Student: The target, RNA polymerase sigma factor SigS from Eubacteriales, has a lone tryptophan near the end of the sequence shown. How does our 66-residue minibinder sit around it?

The target sequence is: MPINNNEYSDEYYVDLVRKGDETACEYLLDKYKPTVRVVTRSFYLVGAEGDDIVQEGMIGLYKAICSYSSDKNVPFAAYAKLCIRSQIITAIKNASRMKHKPLNEYVSIEDQGLLSMEVGGPEEQFITEESYEILSNRINDILSKFEISVLQLYLGGKTYREISELLDKDIKAIDNALQRIKSKLRKWKE

The starting binder is: QSNWFGTKEGASILFSLLFAEDFMEYLEENGGDDDLSPEEIFQKVLERMKEMLSPEEFKVLMQYYQ

Tutor: All structures and binding effects here come from computation, not measurement. That tryptophan, target W188, meets L14 and L18 of the binder's first helix. The same helix lays F19 and F23 against target F43 and I89, and pairs acidic side chains with target R186 and K189.

Student: Does the candidate with W4->Y and G6->R improve binding?

Tutor: No, predicted binding is far worse. In the binder's opening loop, W4 rests on target Q152, and G6 grazes target Y132 and S136. The candidate has no reliable bound position, so there are no new contacts to read, and neither substitution can be blamed alone.

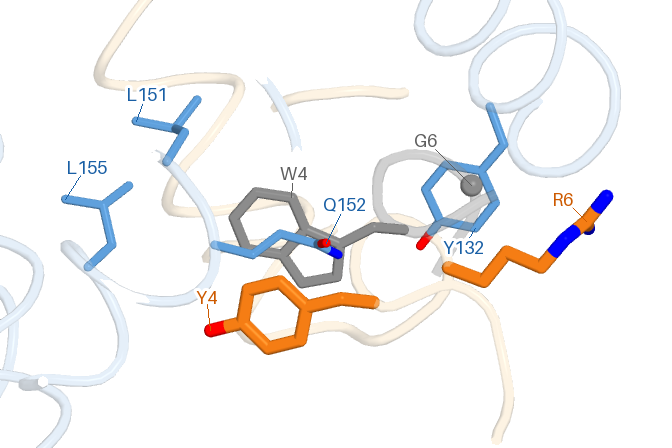
W4->Y and G6->R are overlaid on the earlier pose near target Y132, L151, Q152 and L155, with old side chains gray, new ones orange and target residues blue. Here and below, any dashes link polar atoms that lie close in one sampled model; the text counts only contacts that most of the models share.

Student: After S2->H, does the binder attach better?

Tutor: No, it is predicted to attach about as before. The backbone of S2, in the same loop, hydrogen-bonds to target S136 and N140, while histidine finds no lasting partner. Those bonds seem dispensable.

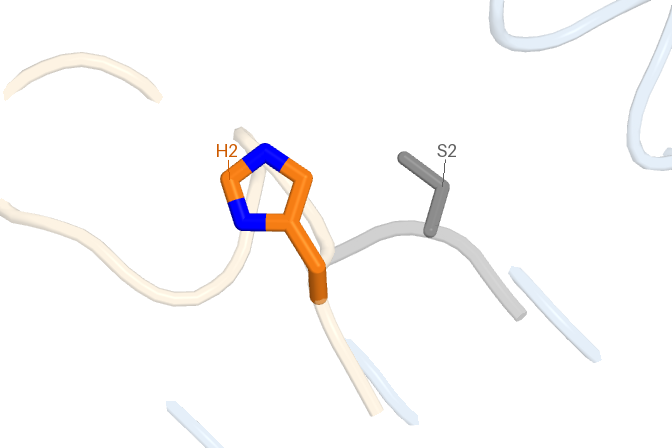
S2->H is shown with the old binder overlaid on the new pose and no target residue near enough to draw.

Student: Which way does binding move with S2->A?

Tutor: Neither way, in the prediction. Alanine only brushes target S136, again giving up the backbone bonds at no evident cost.

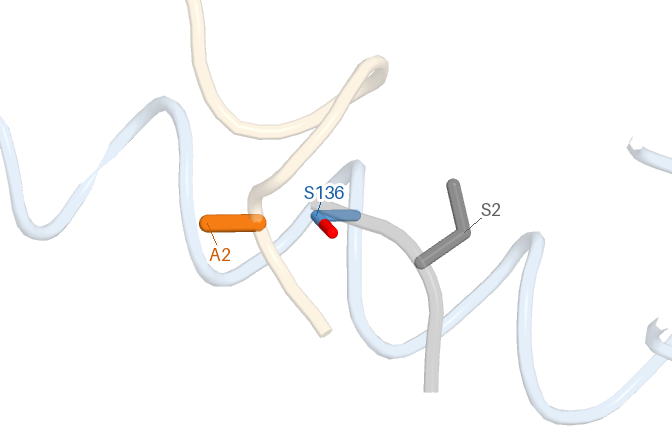
S2->A appears beside target S136, with the old binder overlaid on the new pose.

Student: Does combining G6->Y with V60->S help?

Tutor: No, computed binding is much worse. V60, in the third helix, nestles against target I127, S131 and Y132, but this candidate cannot be placed with confidence. Both candidates replacing G6 fare badly, so the loop may need glycine's small size or flexibility, although each carries another substitution.

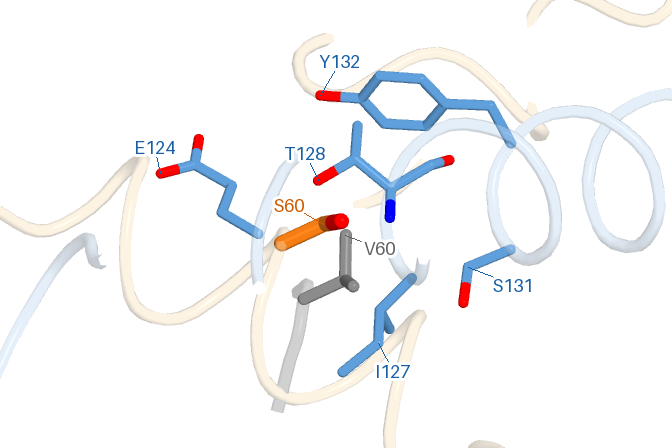
V60->S is overlaid on the earlier pose near target I127, S131 and Y132.

Student: Does the binder hold on better after M52->E?

Tutor: No, the expected hold is much the same. In the second helix, methionine and glutamate both lie against target K189, and the new charge makes no salt bridge. Added contacts from binder A20 and E21 to target V46 bring no clear benefit.

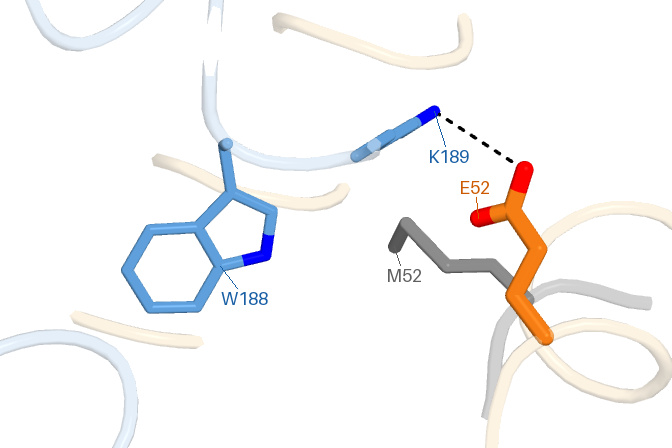
M52->E is shown beside target W188 and K189.

Student: What is the direction of any change with F42->Y and Q43->M?

Tutor: No shift is predicted. In the second helix, tyrosine keeps phenylalanine's contacts with target R85 and I89 and adds L82 and L114. Binder residue 43 goes from skimming target M117 to leaning on L114. More contact need not mean a better design, and the starting binder remains the current lead.

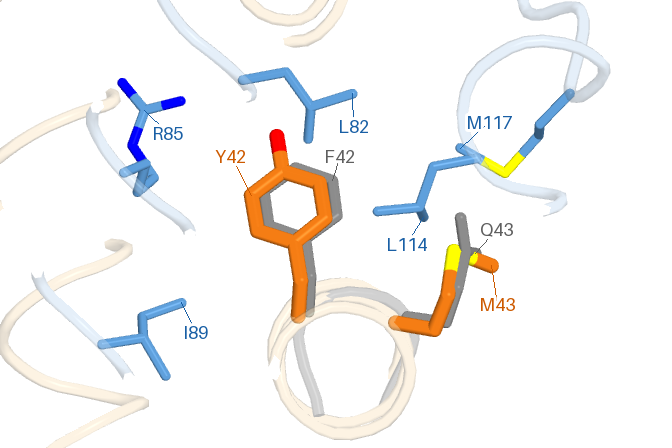
F42->Y and Q43->M appear among target L82, R85, I89, L114 and M117.

Student: Does S16->D improve binding?

Tutor: Yes, predicted binding improves, and this becomes the current lead. Serine, in the first helix, hardly reaches target V38, V39 and S42. Aspartate forms salt bridges with target K81 and R85, and binder S12 gains a hydrogen bond to that lysine. Giving this basic patch a negative partner probably explains the gain.

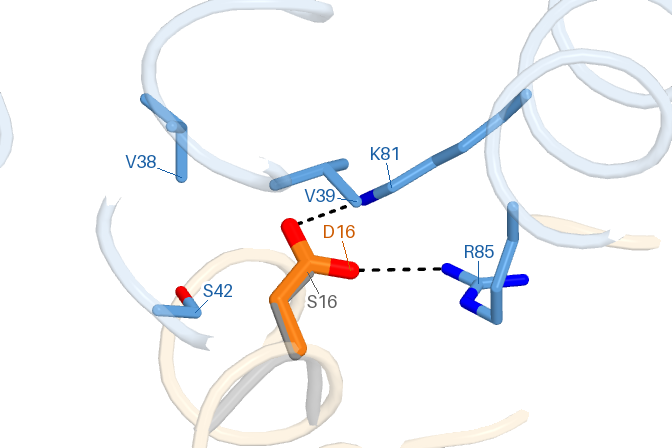
S16->D is shown with target V38, V39, S42, K81 and R85.

Student: With E25->R and L36->Y added, does it attach better?

Tutor: No, modelled attachment is about as before. In the first helix, E25 gives up its salt bridge to target K189. Arginine hydrogen-bonds to the backbone of target R186 but brings positive charges together. In the following loop, residue 36 loses its backbone bond to target K93. These effects may cancel, or each may be small.

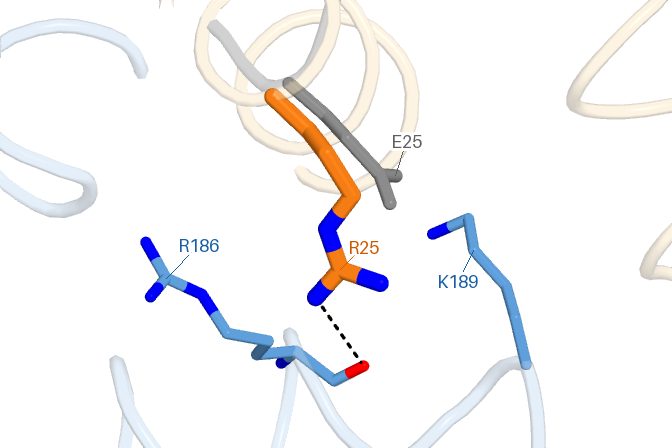
E25->R appears beside target R186 and K189.

Student: Which way does D22->N take binding?

Tutor: Upward, by the prediction, so it joins the current lead. This first-helix aspartate bridges to target K189 in the starting binder, but only grazes it once D16 is present, and asparagine has no stable target contact. The contacts do not explain the gain, though shedding a poorly paired charge might help.

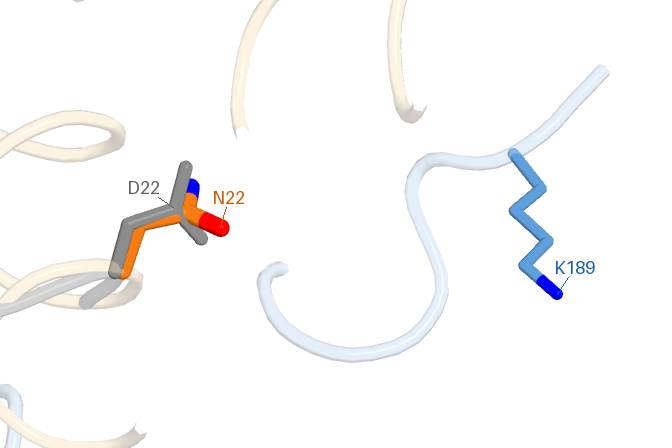
D22->N is shown near target K189.

Student: Does A11->L strengthen binding?

Tutor: Yes, computed binding is stronger, and the substitution is kept. Alanine, early in the first helix, touches target Y132, while leucine also reaches L135. Nearby, binder F5 and L14 gain contact with target L143 and I139, respectively. The larger side chain plausibly fills out this hydrophobic patch.

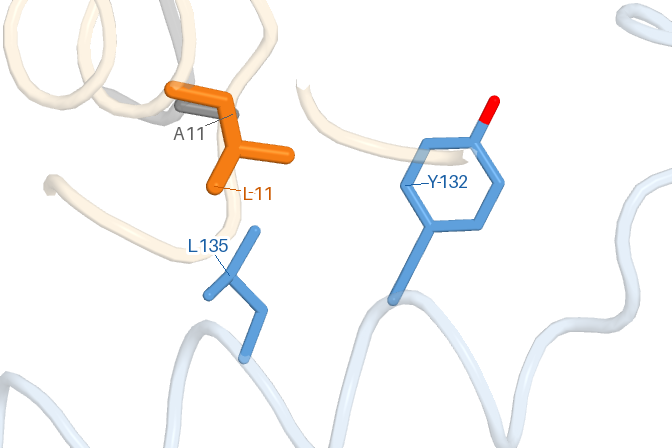
A11->L appears against target Y132 and L135.

Student: Does the current lead attach better with F42->Y alone?

Tutor: No, it is expected to attach about as well. Tyrosine trades contact with target S86 and I89 for M117 and a hydrogen bond to R85, while binder D16 loses its bridge to target K81. It looks like an even exchange.

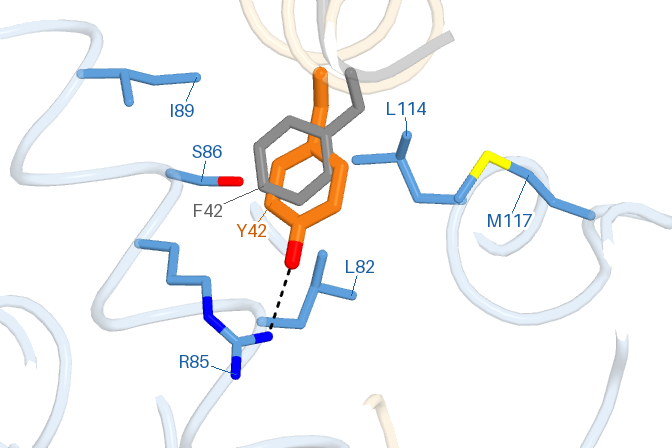
F42->Y is shown among target L82, R85, S86, I89, L114 and M117.

Student: In which direction does W4->N move things?

Tutor: Downward: predicted binding deteriorates. The loop tryptophan now spreads across target I148, L151 and Q152. Asparagine hydrogen-bonds to target Q152 but leaves the hydrophobic residues, and binder F5 loses target L143. A polar bond apparently cannot replace the broad ring's coverage.

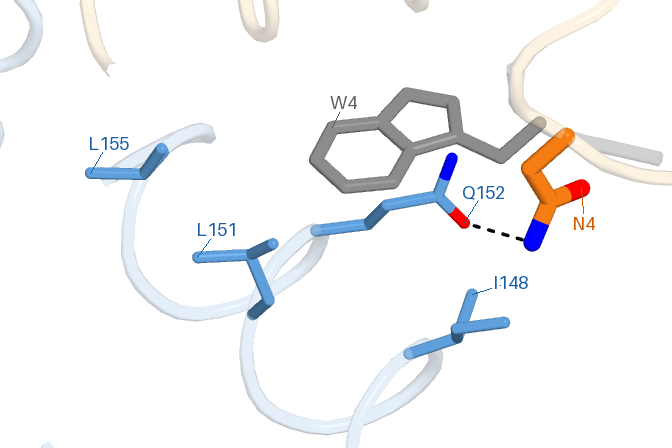
W4->N appears with target I148, L151, Q152 and L155.

Student: Does E21->P improve binding?

Tutor: No, modelled binding is worse. Glutamate lies along target R186 and forms a salt bridge with it, whereas proline touches target V46. Proline also lacks the backbone hydrogen that a helix uses for bonding, so both the lost charge and strain in the first helix could contribute.

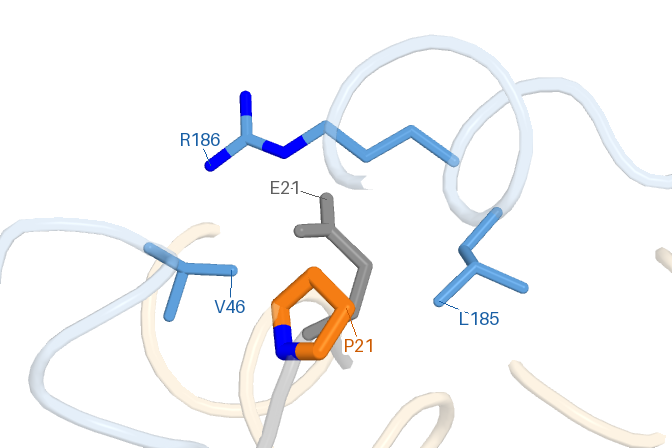
E21->P is shown near target V46, L185 and R186.

Student: After K59->A and Y64->F, does the binder attach better?

Tutor: Yes, it is predicted to, and both third-helix substitutions enter the current lead. Alanine keeps lysine's contact with target I127 and adds Q125, while phenylalanine sits against target Y132 as tyrosine does. Binder E25 also regains its bridge to target K189. Less polar side chains may suit this surface, but neither substitution is tested alone.

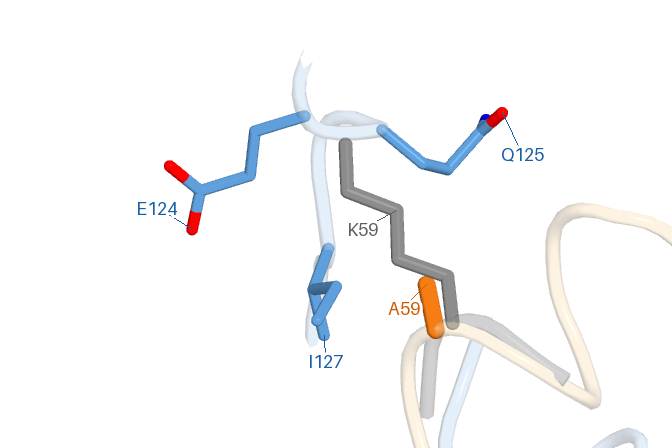
K59->A appears beside target E124, Q125 and I127.

Student: Does E28->R shift binding up or down?

Tutor: Neither, as computed. This first-helix glutamate forms a salt bridge with target R186, and arginine lies against that same residue despite the like charge. Tolerance of the reversal suggests that this bridge matters little.

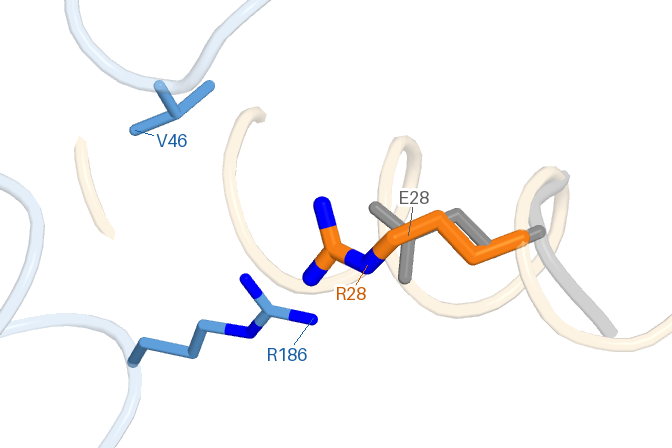
E28->R is shown with target V46 and R186.

Student: Is binding improved by M24->H?

Tutor: No, the prediction is roughly neutral. Methionine, in the first helix, rests on target A48. Histidine instead meets target V46 and G47, hydrogen-bonding to the valine's backbone. That stretch seems to accept either arrangement.

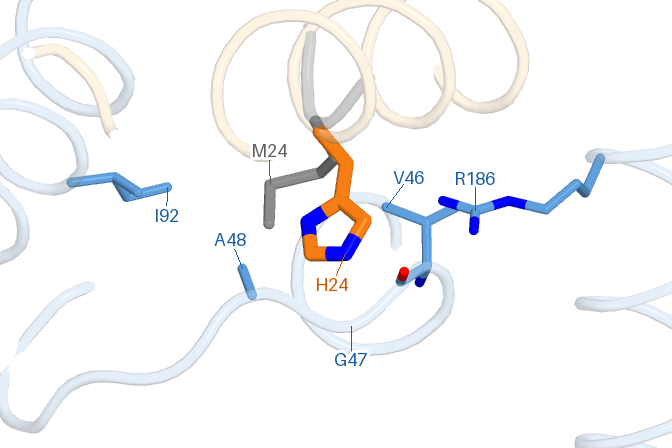
M24->H appears near target V46, G47 and A48.

Student: Does the binder attach better after F42->V?

Tutor: No, expected attachment is about the same. Phenylalanine contacts target R85, S86, I89, L114 and M117, while valine scarcely reaches I89. The contacts do not explain why so much can be lost so cheaply.

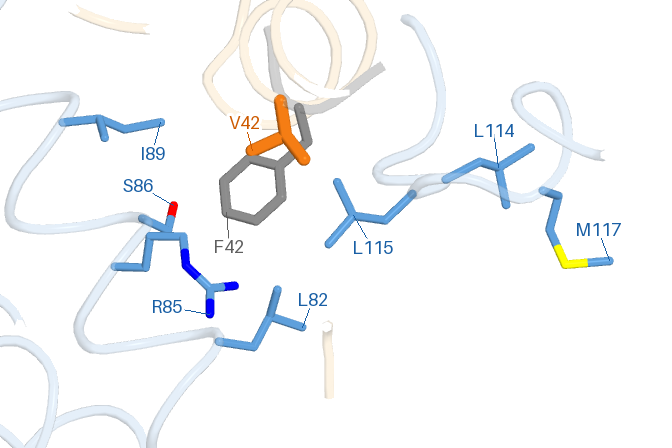
F42->V is shown among target R85, S86, I89, L114 and M117.

Student: Which design is best overall?

Tutor: The one carrying A11->L, S16->D, D22->N, K59->A and Y64->F. It is predicted to bind far better than the start, with a confidently modelled interface.

Its sequence is: QSNWFGTKEGLSILFDLLFAENFMEYLEENGGDDDLSPEEIFQKVLERMKEMLSPEEFAVLMQFYQ

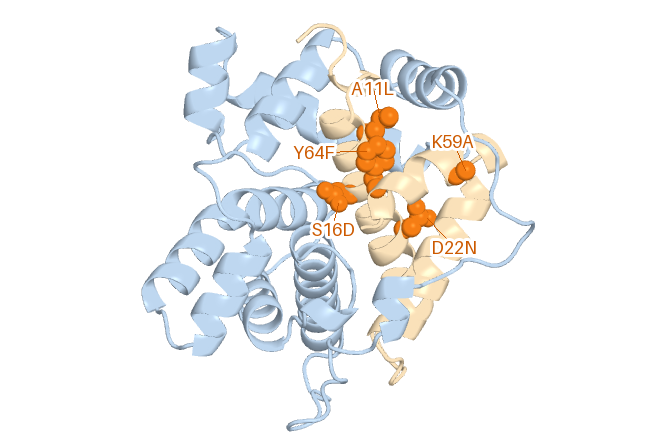
The whole final complex shows the target in pale blue and the binder in pale orange, with side chains that differ from the start as orange spheres.

Student: So what does this target want from a binder?

Tutor: The predictions favor a hydrophobic first helix with well-placed acids. That means leucine at binder position 11 against target Y132 and L135, aspartate at 16 facing target K81 and R85, and glutamate at 21 facing target R186. Binder L14, L18, F19 and F23 cover the surface around target W188 and F43, though no candidate tests them.

They also favor a broad aromatic ring at binder position 4, neutral asparagine at 22, and A59 together with F64. Binder positions 2, 24, 28, 42 and 52 tolerate the substitutions tried. The predictions argue against a small polar residue at 4 and proline at 21 and, less certainly because those substitutions come paired, against bulk at 6 or serine at 60.